User: What surface does this nanobody cover on its target, the Escherichia coli mRNA interferase toxin YafO?

Target: MRVFKTKLIRLQLTAEELDALTADFISYKRDGVLPDIFGRDALYDDSFTWPLIKFERVAHIHLANENNPFPPQLRQFSRTNDEAHLVYCQGAFDEQAWLLIAILKPEPHKLARDNNQMHKIGKMAEAFRMRF

Starting nanobody: QVQLVESGGGLVQAGGSLRLSCAASGFTIFIKVTAWFRRAPGKEREFVAAIRLSGGSTFYTDSVKGRFTISRDHAKNTVSLQMNSLRPEDTAVYYCAAKPSSSRDFSESEFVYWGQGTRVTVSA

Structure prediction before any mutation:
Amino acid sequence: MRVFKTKLIRLQLTAEELDALTADFISYKRDGVLPDIFGRDALYDDSFTWPLIKFERVAHIHLANENNPFPPQLRQFSRTNDEAHLVYCQGAFDEQAWLLIAILKPEPHKLARDNNQMHKIGKMAEAFRMRF
Amino acid sequence: QVQLVESGGGLVQAGGSLRLSCAASGFTIFIKVTAWFRRAPGKEREFVAAIRLSGGSTFYTDSVKGRFTISRDHAKNTVSLQMNSLRPEDTAVYYCAAKPSSSRDFSESEFVYWGQGTRVTVSA
Repeated sequence: MRVFKTKLIRLQLTAEELDALTADFISYKRDGVLPDIFGRDALYDDSFTWPLIKFERVAHIHLANENNPFPPQLRQFSRTNDEAHLVYCQGAFDEQAWLLIAILKPEPHKLARDNNQMHKIGKMAEAFRMRF
Repeated sequence: QVQLVESGGGLVQAGGSLRLSCAASGFTIFIKVTAWFRRAPGKEREFVAAIRLSGGSTFYTDSVKGRFTISRDHAKNTVSLQMNSLRPEDTAVYYCAAKPSSSRDFSESEFVYWGQGTRVTVSA
């Protein structure tokens, strides 16, 4: 299993934060272990979803609410406490390849409706999925 | 973007107690372990205690076991160090630190976020 990262997410997180997130992501996707900071995991697939995001099967994981810096385990499943989303995609040809694209924060639902931003995210997913 | 702020330091007589608190702010979702370190005058900074925020596992250096208790106050979103049966040798600046890894490696270099420290003086 290989987890790739965009330049965008590398600018948003320290190397240590990104390494910890990557380890959590691998544990989640490979072993089915739900990390404390991960909540709902779903494709972007509503009527407002930018077409390229839907076409490239871009998904998101809800992350713990930053207004609660020590998130309780139960909040990992609550949509009312999320202030950030991890945006990612799987390879189109290699099911063991994954790309971590970006963190959307604050107001991740509002950011996901920004068509300029989501187009850029969609292009990163497209480039990855053309190769993997 | 993570900030840690310590409070609760002061002057206390030997045998007394103090409670230190560490408040975290900013983008803190990656904090998995919070710990206390201390630096006595003329000495290197040393590990005192740690708490893993998932599951609440606690760890202590031998010299403080049975006297110090690290805990999480979920309502106030803080990590505290209750220090009982204080000794002059406990005199130090106490630092709150945090890391995004849940590993049991409590080396100073593993900790990414640091507070400014709070002074504890234990008089004979």

Reply: It covers an acidic helical face, formed by YafO's E16, E17 and D24, and a neighboring hydrophobic patch that includes L13, L21, I37, L63, A84 and I103. The binder's CDR1 lays F27, I29 and F30 on that patch and pairs K32 with target D24. In CDR2, S54 hydrogen-bonds to target D36, while P100, V112 and Y113 of CDR3 meet the helix. Numbering is sequential along each chain. All structures and outcomes here come from a computational prediction, with no experimental measurement behind them.

User: How does I29→F do in CDR1?

Reply: It is predicted to bind more weakly than the start, which remains the running best. Binder I29 rests against target L63, A64 and N65, whereas phenylalanine leaves the nanobody without a reliable placement. The ring may fit poorly there.

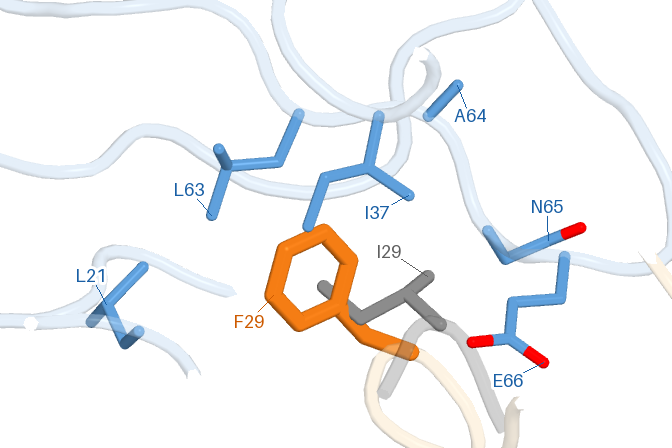
I29→F, with the old side chain in gray, the new one in orange, and target residues including I37, L63, A64 and N65 in blue. Throughout, dashed lines are the polar contacts of just the one model drawn; the text counts only contacts that most of the models share.

User: What about P100→H in CDR3?

Reply: The calculation disfavors it, so proline stays. Binder P100 lies against target E16 and E17. The histidine candidate has no dependable modelled arrangement, so there are no new contacts to explain the result.

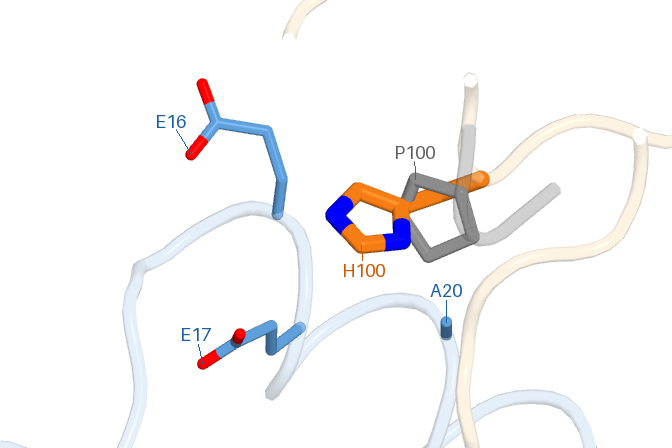
P100→H beside target E16, E17 and A20.

User: What happens with L53→R in CDR2?

Reply: Predicted affinity increases, and this candidate becomes the running best. Leucine makes no consistent contact, but arginine forms salt bridges with target D36 and E66 and leans on E66. The binder shifts, giving up its I29 contact with target A64 and its S54 hydrogen bond to D36. A positive charge between two carboxylates plausibly outweighs those losses.

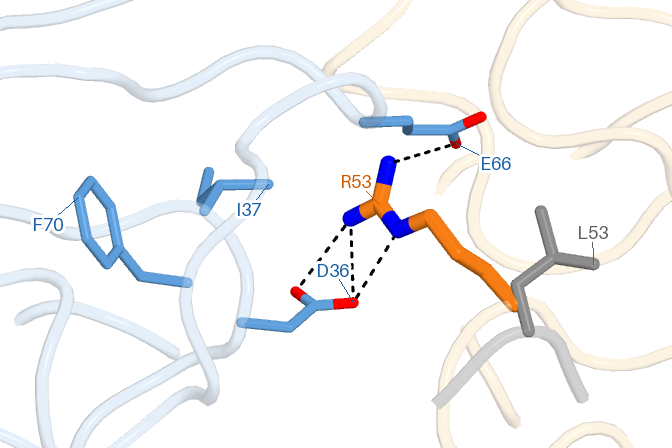
L53→R with target D36, I37, E66 and F70.

User: And R53→K?

Reply: Predicted affinity is essentially unchanged, and arginine is kept. Lysine trades the salt bridges for hydrogen bonds with target N65 and, through backbone, N67, while CDR1 rearranges its contacts. This suggests that positive charge in this region matters more than one particular pairing.

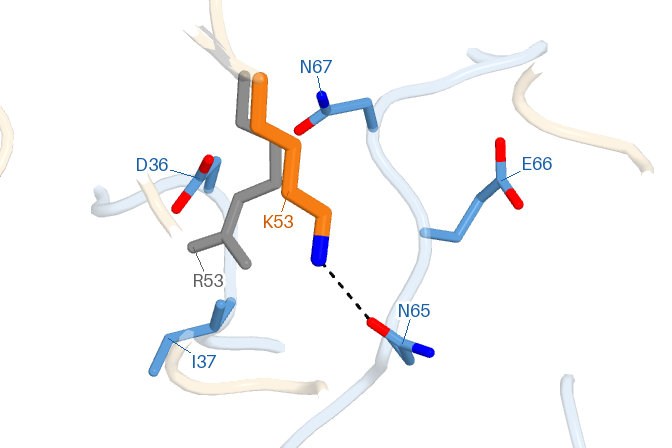
R53→K near target D36, N65, E66 and N67.

User: How does P100→L compare?

Reply: It is predicted to stabilize the complex and is carried forward. In the running best, proline touches only target E16; leucine spans E16, E17 and A20. As the binder resettles, its F30 gains target I37 and its V112 leaves E16. Leucine probably suits the nonpolar surface offered by alanine and the glutamates' methylene groups.

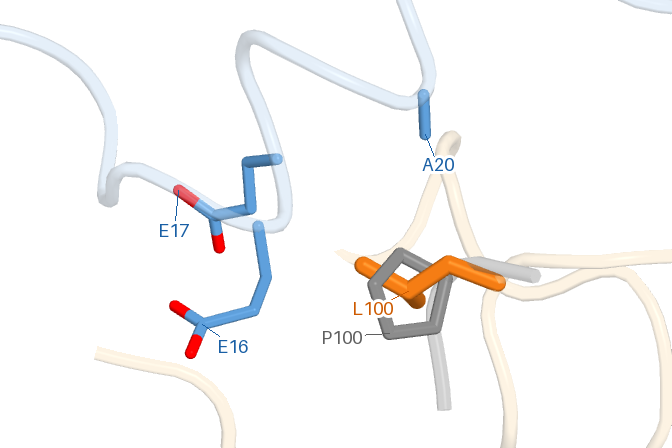
P100→L alongside target E16, E17 and A20.

User: What does R53→N do?

Reply: Predicted affinity decreases, so R53 stays. The salt bridge to target D36 disappears, and the shorter, neutral asparagine only grazes E66. Binder T28 and H74 gain hydrogen bonds to E66, but these apparently cannot offset the missing charge and F27's lost contact with target I103.

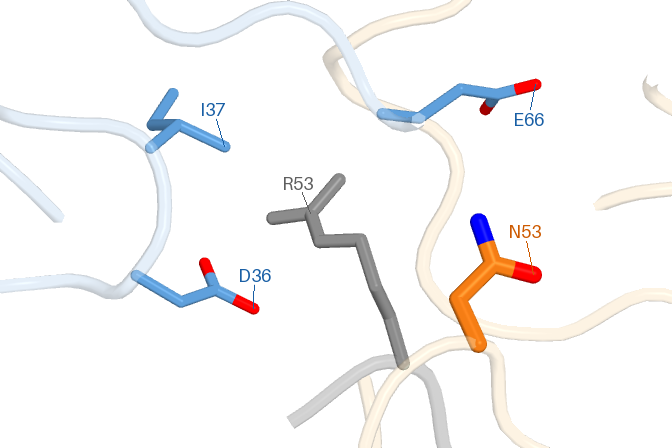
R53→N with target D36, I37 and E66.

User: What about its CDR2 neighbor, with R52→Q?

Reply: This edit is slightly favored by the calculation and joins the running best. Neither side chain keeps up a contact with YafO. The binder moves, but the contacts don't explain the small gain.

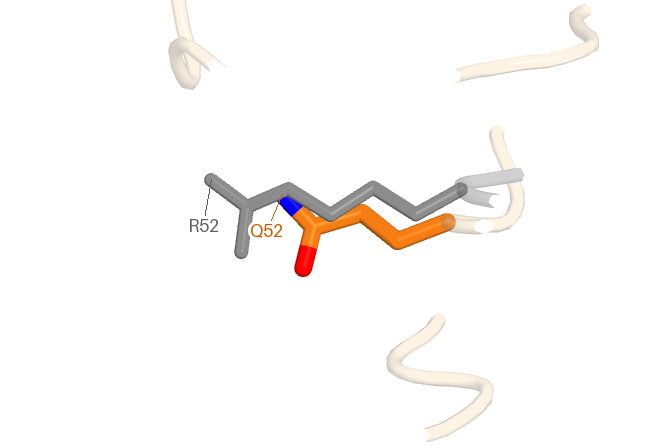
R52→Q, with no target residue near enough to draw.

User: How does I29→L fare?

Reply: It is predicted to destabilize the complex, and isoleucine is retained. Leucine keeps the contacts with target I37 and L63 and adds A64. However, the binder shifts so that its F27 leaves target A84 and K105, and its R53 approaches the like-charged target R75. Moving the side chain's branch point seems to carry costs elsewhere in the interface.

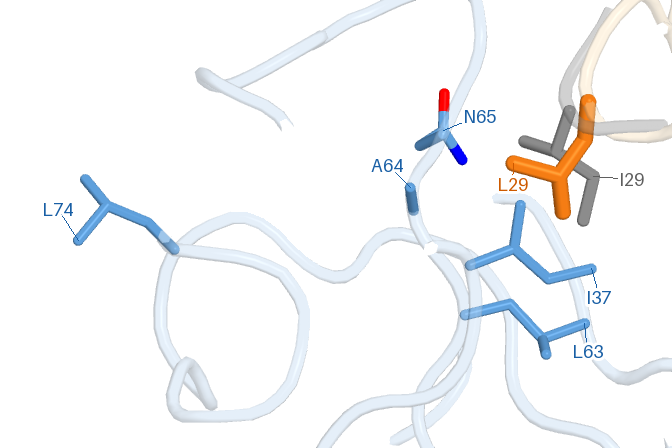
I29→L among target I37, L63, A64, N65 and L74.

User: And Q52→I?

Reply: The candidate is predicted to bind about as tightly as the running best, which keeps glutamine. Neither residue engages the target consistently, and binder L100 loses its contact with target A20 at no evident cost.

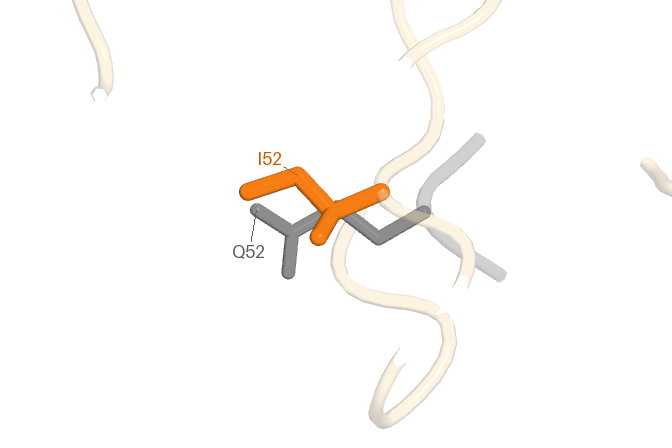
Q52→I, with no target residue within drawing range.

User: What is the effect of I29→M?

Reply: Predicted affinity decreases sharply, and the edit is dropped. Isoleucine sits against target I37 and L63, while methionine yields no trustworthy binding geometry. Taken with phenylalanine and leucine, this suggests that the site prefers isoleucine's compact, beta-branched shape, and that hydrophobicity alone is insufficient.

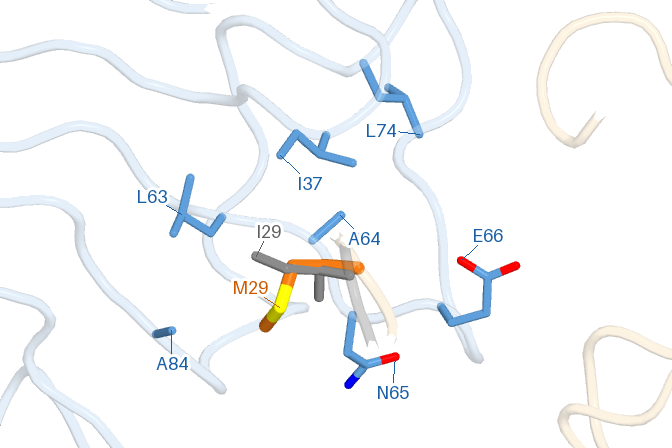
I29→M with nearby target residues including I37, L63, A64 and A84.

User: What about F30→L in CDR1?

Reply: This candidate is predicted to bind more weakly, so F30 remains. The ring reaches target L13, E17, L21 and I37, but leucine holds only E17 and L21. Binder F27 also loses target A84, and I29 loses I37. The smaller side chain probably underfills the patch, and new contacts around target D36 and E66 don't appear to compensate.

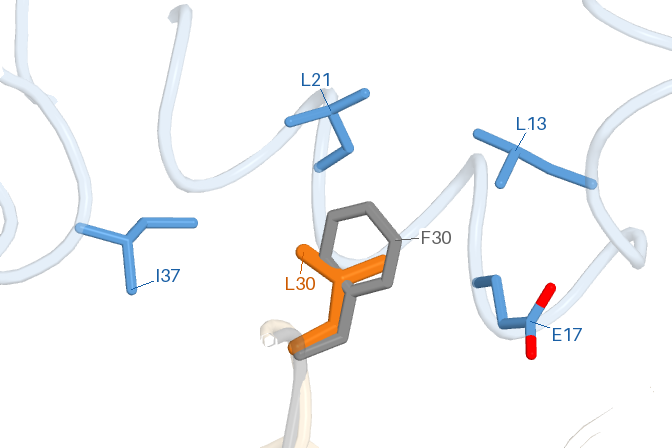
F30→L facing target L13, E17, L21 and I37.

User: How does R53→L behave in this background?

Reply: Restoring the starting residue is strongly disfavored by the calculation, and arginine stays. Leucine rests on target E66 but cannot form the salt bridge with D36. Binder T28, I29 and S54 gain hydrogen bonds, while I29 slips off target I37. The result again points to a preference for positive charge at position 53.

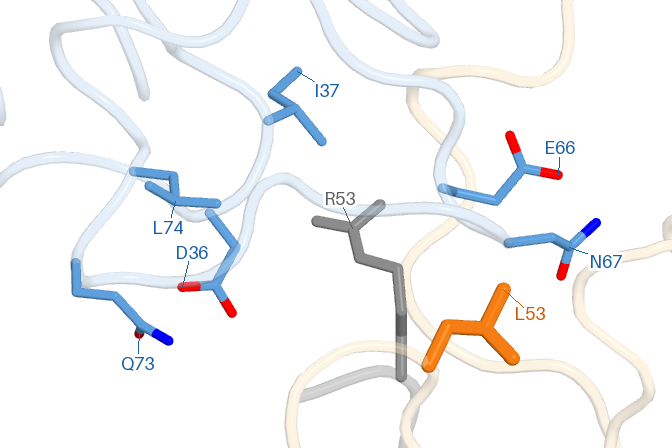
R53→L near target D36, I37, E66 and N67.

User: What happens with F30→Y?

Reply: It is predicted to destabilize the complex greatly, leaving the running best unchanged. Phenylalanine nestles among target L13, E17, L21 and I37; with tyrosine, the binder's position becomes uncertain. The added hydroxyl may lack room or a hydrogen-bond partner in these largely nonpolar surroundings.

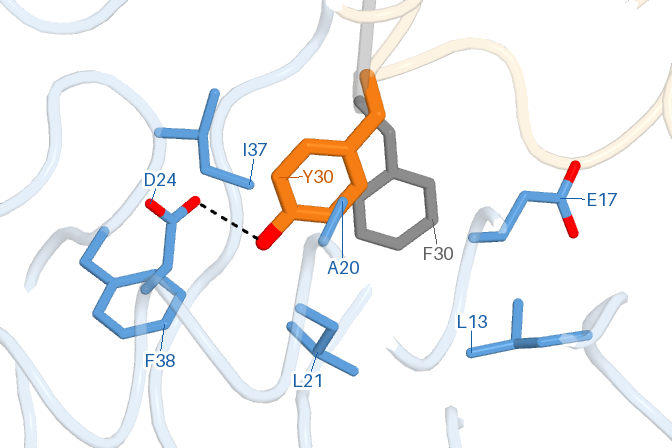
F30→Y amid target residues including L13, E17, L21 and I37.

User: And G26→M in CDR1?

Reply: The candidate is predicted to bind far more weakly, so glycine is kept. Glycine has no lasting target contact, and methionine merely brushes E66. Binder F27 and T28 pick up contacts with E66 too, but F27 loses target L13, A84 and K105. Glycine's backbone freedom may be what lets the loop seat that ring.

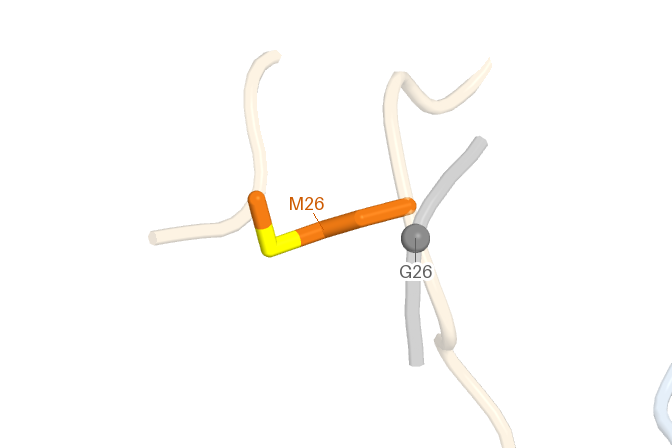
G26→M, with no target residue close enough to be shown.

User: Which design comes out best overall?

Reply: The one carrying R52→Q + L53→R + P100→L. It is predicted to bind much more tightly than the start, with moderate confidence in the modelled interface.

Its sequence: QVQLVESGGGLVQAGGSLRLSCAASGFTIFIKVTAWFRRAPGKEREFVAAIQRSGGSTFYTDSVKGRFTISRDHAKNTVSLQMNSLRPEDTAVYYCAAKLSSSRDFSESEFVYWGQGTRVTVSA

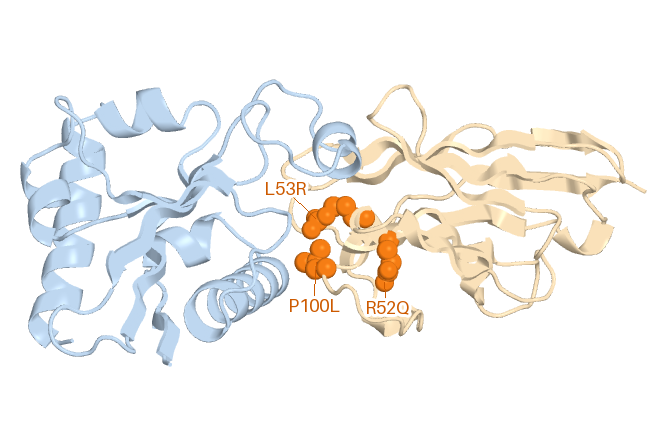
The whole final complex, with the target in pale blue, the binder in pale orange, and the side chains of R52→Q + L53→R + P100→L as orange spheres.

User: What does this target want from a binder?

Reply: The predictions favor a closely fitted hydrophobic CDR1. Binder F27 covers target L13, A84, I103 and K105, beta-branched I29 meets I37 and L63, and the F30 ring spans L13, E17, L21 and I37.

Around that core, they favor a long, positively charged side chain at binder position 53, near target D36 and E66, and leucine at 100 against the helix. Binder K32 pairs with target D24, V112 touches E16, and Y113 hydrogen-bonds to E17, although no candidate varies these residues or F27. Position 52 has little influence, with glutamine slightly ahead of arginine.

The calculations argue against phenylalanine, leucine or methionine at binder position 29, a smaller or hydroxyl-bearing residue at 30, losing the charge at 53, histidine at 100, and a bulky replacement such as methionine for G26.